Swapping side chains in a nanobody against UPF0251 protein SAMN05660652_02251

The target is UPF0251 protein SAMN05660652_02251, or possibly one domain of it: MVRPLKCRQISCNPASRYFKPAGIPLRELDEVVLKLDEIEAMRLTDLEGLYQIDAAQQMGISRQTIGNILKSAHAKIADALLNGKALRINSEEQTY

The starting nanobody, numbered sequentially along its chain, is: QVQLQESGGGLVQAGSSLRLACAATGSFDFILQMGWYRQAPGKQRGMVAIITAGGNTNYADSVKGRFTISRDNAKNTVYLQMNSLKPEDTATYYCHAKILDIPGNRLTFSDYWGQGTQVTVSS

The two are predicted to dock like this:
Amino acid sequence: MVRPLKCRQISCNPASRYFKPAGIPLRELDEVVLKLDEIEAMRLTDLEGLYQIDAAQQMGISRQTIGNILKSAHAKIADALLNGKALRINSEEQTY
Amino acid sequence: QVQLQESGGGLVQAGSSLRLACAATGSFDFILQMGWYRQAPGKQRGMVAIITAGGNTNYADSVKGRFTISRDNAKNTVYLQMNSLKPEDTATYYCHAKILDIPGNRLTFSDYWGQGTQVTVSS
């Protein structure tokens, strides 16, 4: 069966990705889910080094909003790393 | 590659409404953000409205309360409902998308722009 993939995040997104400890099956790991906004905020500030106000401007959100997103993202990363959990990129449809 | 196709622009009288649509087509894993920017002659391109994957929205001060951005994830389409249009809203409106692709296990971030659609508001 071949179905055209139109990048609908809920019904046909095959790009679900995990980052996990090596050598442990996924079924044995708790998961931490990273939202796409959390990934983008980390890319702009942590990877590319922008100040939060500049990253917020690029994302079209307030400085307070990006601060909250980064706080959540960093807590999730710390949780996964320190507690040996899998990080999953959100592959499910988001309702608005 | 991703293509953005805008539609819904046109010439309208002040006080009227228009609804812009922008459909993302092609091959991609995730849409991180979509939005609308506009550029009038002699001015720089400016943000009008943005919606993130998490559902956060942001608007330029000049359009708050009049414009509403929304998204249909099933169609990979973003909409801009423009109410109470003013001559000052006259511009070319561009769709923008930030895309995350994960070929293999590497994250790739890309920006795409539409060709633009003209909105002209007469008094």

All structures here are predicted, and the binding outcomes are computed from them rather than measured.

Is the F30V/G54A/L107I mutant predicted to bind the target worse? In the starting binder, F30 in CDR1 rests against target A15, L36, I89, N90 and S91, the backbone of G54 in CDR2 hydrogen-bonds to target D37, and L107 in CDR3 grazes target F19 and I39. Yes, it is predicted to bind worse, with no reliable placement on the target. Valine may be too small to cover the patch under F30, though any of the swaps could be responsible.

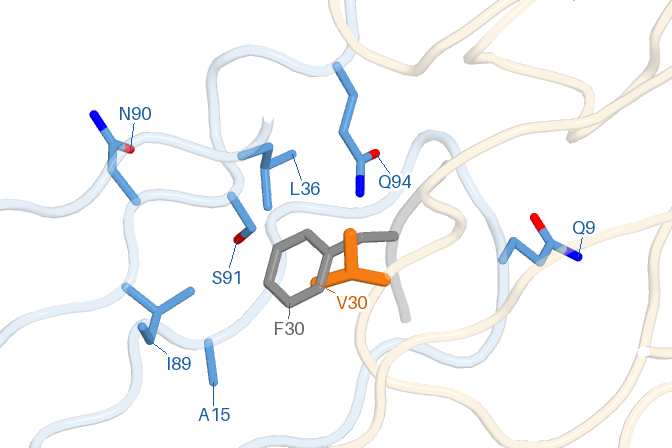
F30V near target A15, L36 and I89, with the old side chain gray, the new one orange and target residues blue. These views use one predicted model apiece and draw its polar contacts as dashes; the description keeps to bonds found in a majority of the models.

Should we expect A53Y to boost binding? Binder A53 in CDR2 sits against target L36, and its backbone hydrogen-bonds to target D37 and Y96. No, expect a decline. The complex becomes uncertain, perhaps because a tyrosine ring cannot fit where the backbone comes so close to the target. The starting design stays.

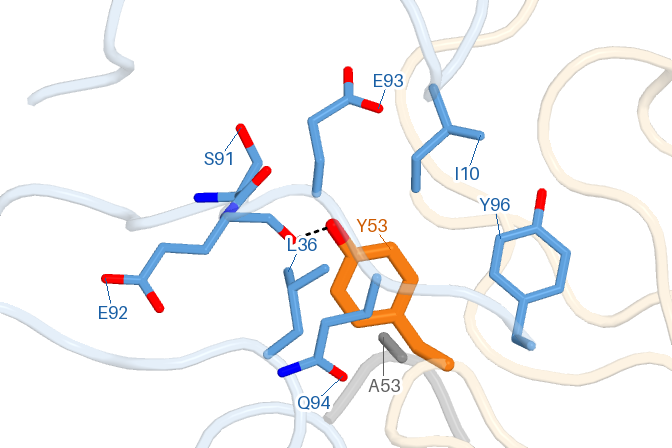
A53Y near target L36, Q94 and Y96.

What is the net effect of G54W/L107F/F109W? Binder G54 offers only its backbone bond to target D37, L107 brushes target F19 and I39, and F109 in CDR3 lies against target I39 and R43. A net gain is predicted, and this becomes the best design so far.

W54 spreads over target L36, D37, E40 and M59 and hydrogen-bonds to the M59 backbone. F107 nestles against target F19, I39 and I89, while W109 keeps R43 and adds a hydrogen bond to E40. The binder shifts, giving up contacts from its L32, Q33 and T52 and gaining others through N56 and N105. The larger rings probably bury more surface, and tryptophan brings a hydrogen-bond donor that suits a partly polar site, but the credit cannot be divided among the swaps.

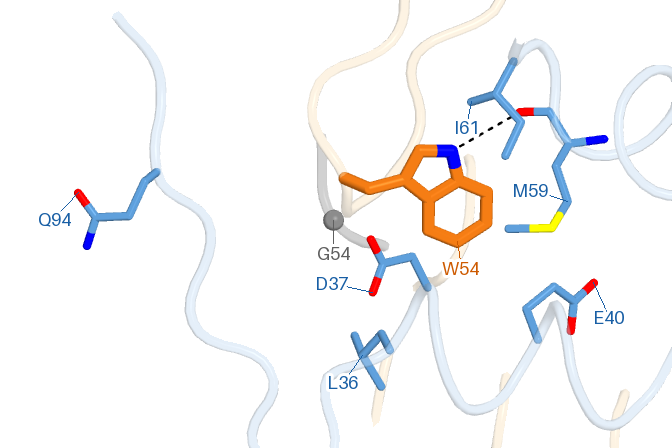
G54W near target L36, D37, E40 and M59.

What does D101V do to predicted affinity? Binder D101 in CDR3 has no steady contact with the target. The swap lowers predicted affinity sharply, leaving no dependable binding position. The contacts do not explain this, though the aspartate may help shape the loop.

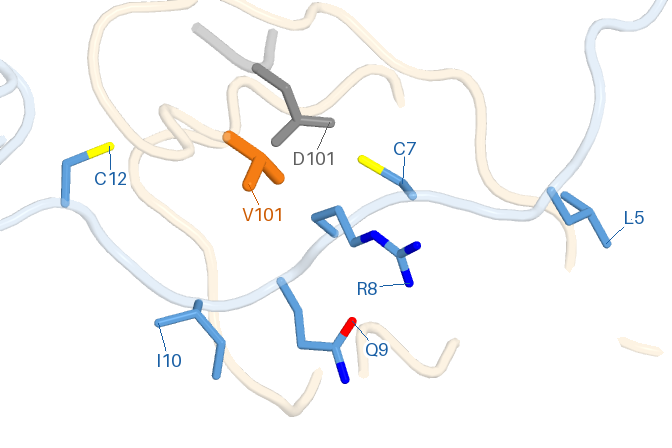
D101V near target R8, Q9 and I10.

Does S27K/L32V/F107Y help, hurt or make no difference? In binder CDR1, S27 has no lasting target contact and L32 leans on target L36, while F107 meets target F19, I39 and I89. It hurts predicted binding badly, and the model cannot place the binder with confidence. A shorter residue at 32 might miss target L36, or the hydroxyl of Y107 might be unwelcome among hydrophobic side chains.

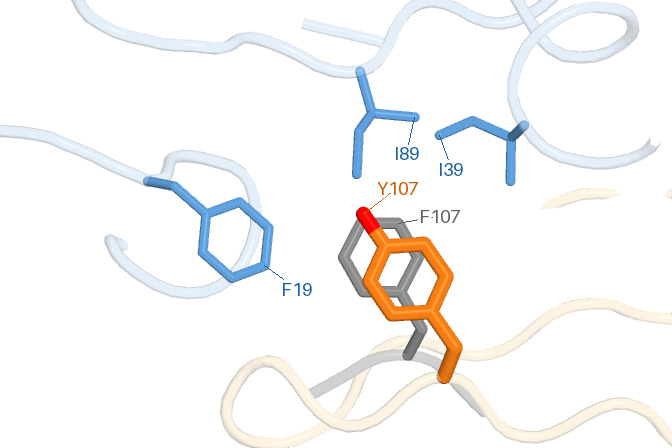
F107Y near target F19, I39 and I89.

What is D29L/A53H/N105H likely to do to modelled binding? Binder D29 in CDR1 skims target N13 and R17, A53 now just reaches target L36 and E93, and N105 in CDR3 rests on target F19. It is expected to diminish binding greatly, and no convincing complex emerges. Another ring at 53 echoes A53Y, and removing a negative charge near target R17 could also matter, but neither is tested alone here.

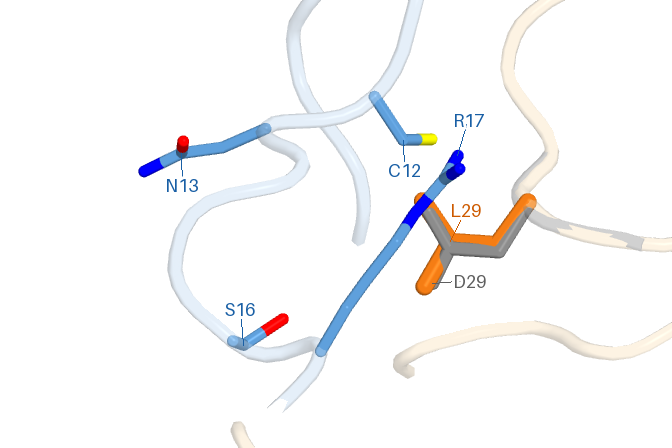
D29L, laid onto the earlier design's pose, near target N13 and R17.

Is L32V/L100Y/I102V expected to bind worse? Binder L32 contacts target L36, and in CDR3, L100 lightly touches target L36 and I39 while I102 sits against target I89. Yes, far worse by prediction, with the binder's position left uncertain. The valines may loosen hydrophobic contacts, or the tyrosine may crowd them.

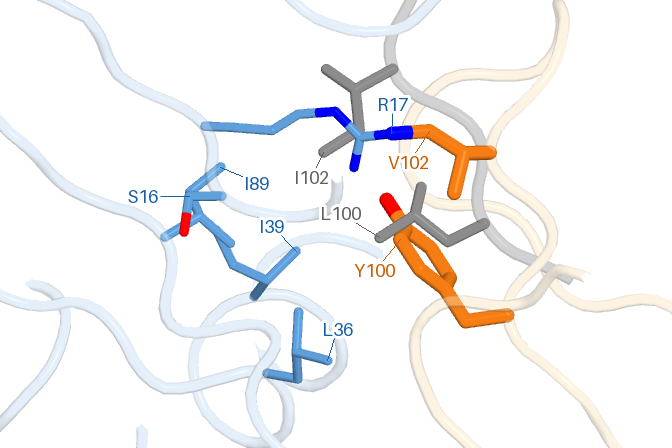
L100Y and I102V near target L36, I39 and I89.

Can we expect a boost from S27R/L32H/T52V? Binder S27 holds no steady contact, L32 lies on target L36, and T52 in CDR2 grazes target M59. No, expect a steep decline, again without a trustworthy complex. Polar histidine may be a poor partner for target L36. Each mutant replacing L32 has fared badly, although always with other swaps alongside.

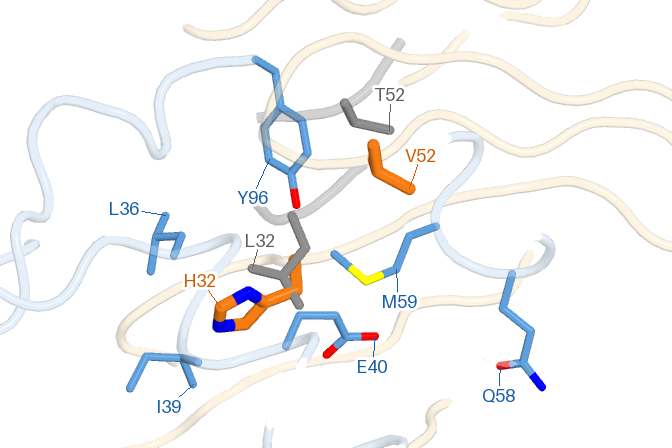
L32H and T52V near target L36 and M59.

What is the net effect of G26L on the best design so far? Binder G26 in CDR1 makes no consistent target contact. A net loss is predicted. The leucine finds no steady partner either, and the binder shifts. Glycine may allow a backbone shape that this loop needs, but the contacts give no answer.

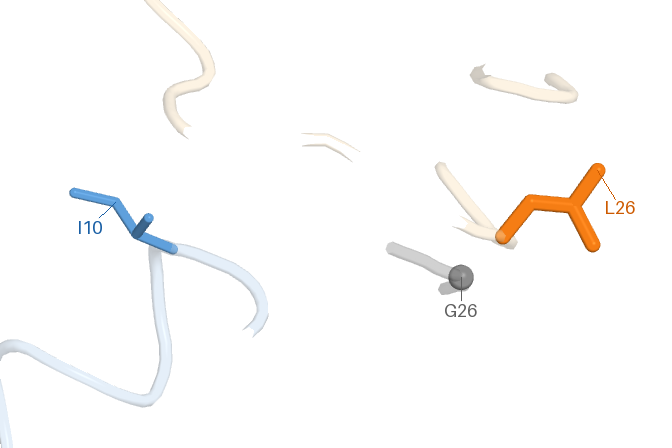
G26L near target I10.

What does G26F/G55R/N105D do to computed affinity? Neither binder G26 nor G55 in CDR2 holds on to the target, while N105 rests on target F19. It lowers predicted affinity by a wide margin, and no binding position is convincing. Losing the glycines could strain their loops, and a charged aspartate may suit target F19 poorly.

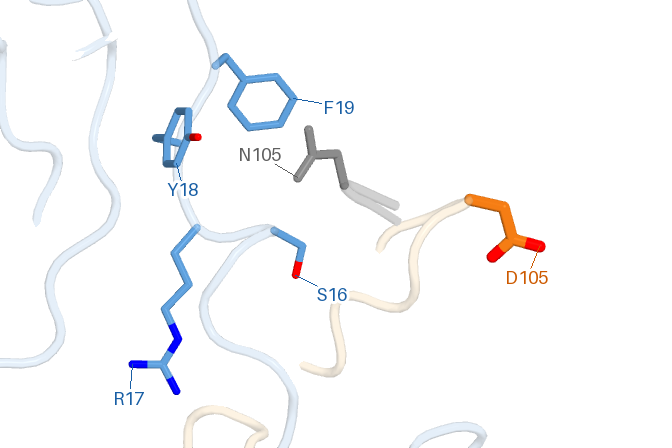
N105D, laid onto the earlier design's pose, near target R17, Y18 and F19.

How does Q33I rate: helpful, harmful or neutral? Binder Q33 in CDR1 touched target M59 at the start but now has no steady partner. The swap is predicted to help, and is carried forward. I33 only brushes target Q58, too little to explain the gain. The binder shifts, so the benefit may come from how it is seated.

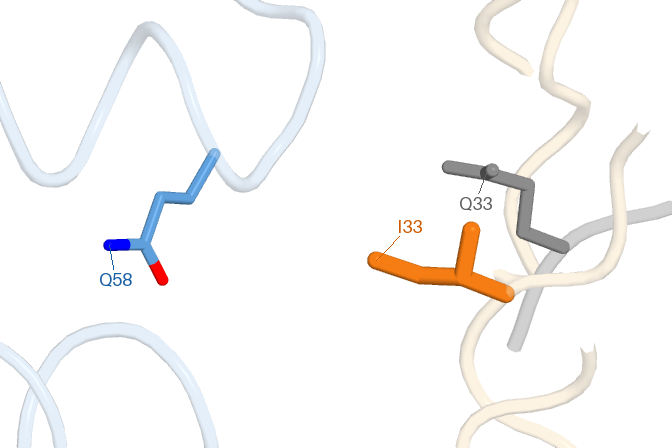
Q33I near target Q58.

What is I50F likely to do? Binder I50 in CDR2 makes only glancing contact with target Q58 and G60. The swap is expected to enhance binding, and joins the best design so far. With another shift of the binder, F50 settles against target M59 and G60. The longer, flat side chain plausibly closes a gap over the methionine and the exposed backbone of the glycine.

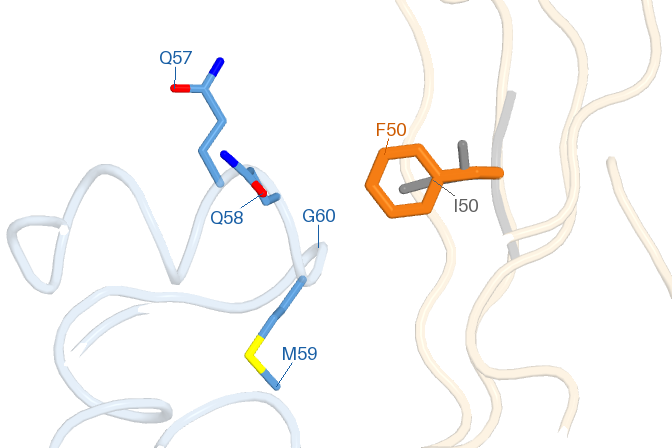
I50F near target Q58, M59 and G60.

Is F30N/I102L/W109E predicted to bind worse? Binder F30 covers target A15, L36, I89 and S91. I102 touches target R17 and I89, with a backbone hydrogen bond to R17, and W109 hydrogen-bonds to target E40 while lying against R43. Yes, it is predicted to bind far worse.

In the shifted complex, N30 keeps only target L36 and S91, and L102 holds R17 but trades I89 for A15. E109 forms a salt bridge with target R43, yet puts its negative charge beside E40. Binder G104 gains a backbone bond to target R17, while F107 loses F19. Lost hydrophobic cover and charge repulsion probably outweigh the new polar contacts.

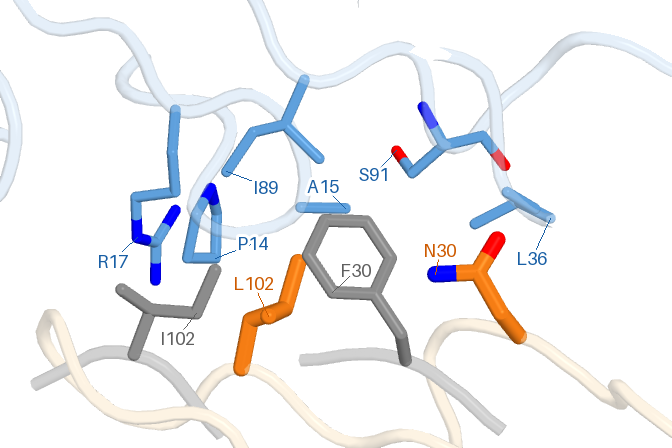
F30N and I102L near target A15, R17, L36 and I89.

Should we expect K98L to boost binding? Binder K98 in CDR3 carries a positive charge close to the equally positive target R43. No, expect essentially no change. L98 removes that pairing but hardly reaches target E40 and R43, so the repulsion may be mild, or its relief offset by losing a charge near E40. The lysine stays.

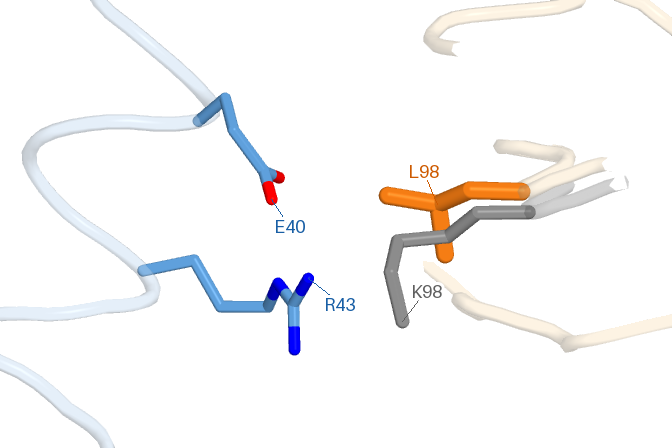
K98L near target E40 and R43.

What is the net effect of I51T/A53V/N105W? Binder I51 in CDR2 has no steady target contact, A53 skims target L36, and N105 rests on target F19 and hydrogen-bonds to the Y18 backbone. A net gain is predicted, and all three swaps are kept.

T51 still has no partner. V53 fits against target L36, Q94 and Y96, suggesting room for a modest side chain where rings fared badly. W105 reaches across target R17, Y18, F19, L87, R88 and I89. Binder F107 loses target F19, while framework N73 gains packing and a hydrogen bond with Y96. The broad tryptophan contact is a plausible source of the gain, though it is not isolated.

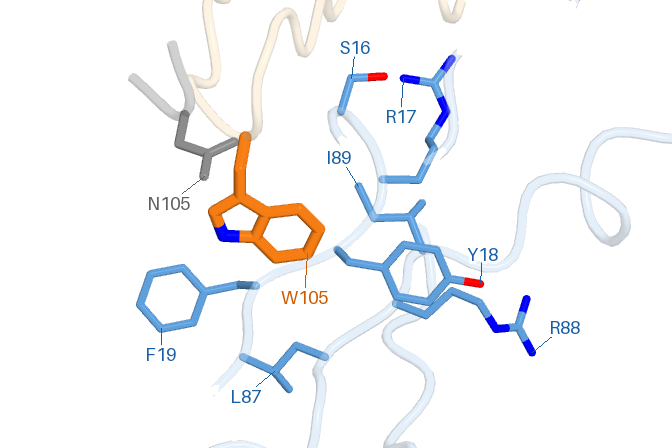
N105W near target R17, Y18, F19, L87 and I89.

What does W54S do to predicted affinity? Binder W54 covers target L36, D37, E40 and M59 and hydrogen-bonds to the M59 backbone. The swap lowers predicted affinity steeply. S54 merely grazes target D37 and E93, losing both the broad contact and the bond. Because this swap stands alone, it is good evidence that the tryptophan anchors the modelled interface.

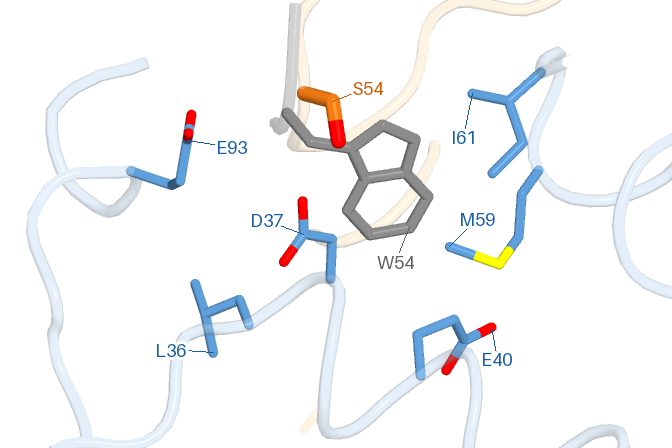
W54S near target L36, D37, E40 and M59.

The best design overall carries Q33I/I50F/I51T/A53V/G54W/N105W/L107F/F109W and is predicted to bind far better than the start, with a confidently modelled interface: QVQLQESGGGLVQAGSSLRLACAATGSFDFILIMGWYRQAPGKQRGMVAFTTVWGNTNYADSVKGRFTISRDNAKNTVYLQMNSLKPEDTATYYCHAKILDIPGWRFTWSDYWGQGTQVTVSS

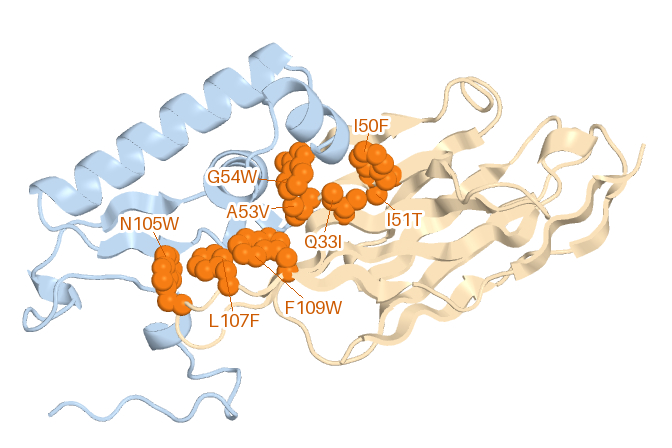
The whole final complex, with the target pale blue, the binder pale orange and side chains that differ from the start as orange spheres.

So what does this target want from a binder? The predictions favor aromatic side chains spread over its hydrophobic surface. The clearest cases are tryptophan at binder position 54, over target L36 and M59, and phenylalanine at 50, against target M59 and G60. Supported only as parts of combined swaps are W105 across target F19, L87 and I89, F107 on target I39 and I89, W109 at target E40 and R43, and the compact V53 between target L36 and Y96. Isoleucine is favored at binder position 33 despite little direct contact.

The predictions also favor keeping binder F30, L32 and I102 as hydrophobic cover for target L36 and I89, and keeping G26 and D101 even though neither grips the target. They argue against a ring at 53 or serine at 54 and, less firmly, against trading hydrophobic contacts for polar ones or aiming a negative charge at target R43 where it also approaches E40.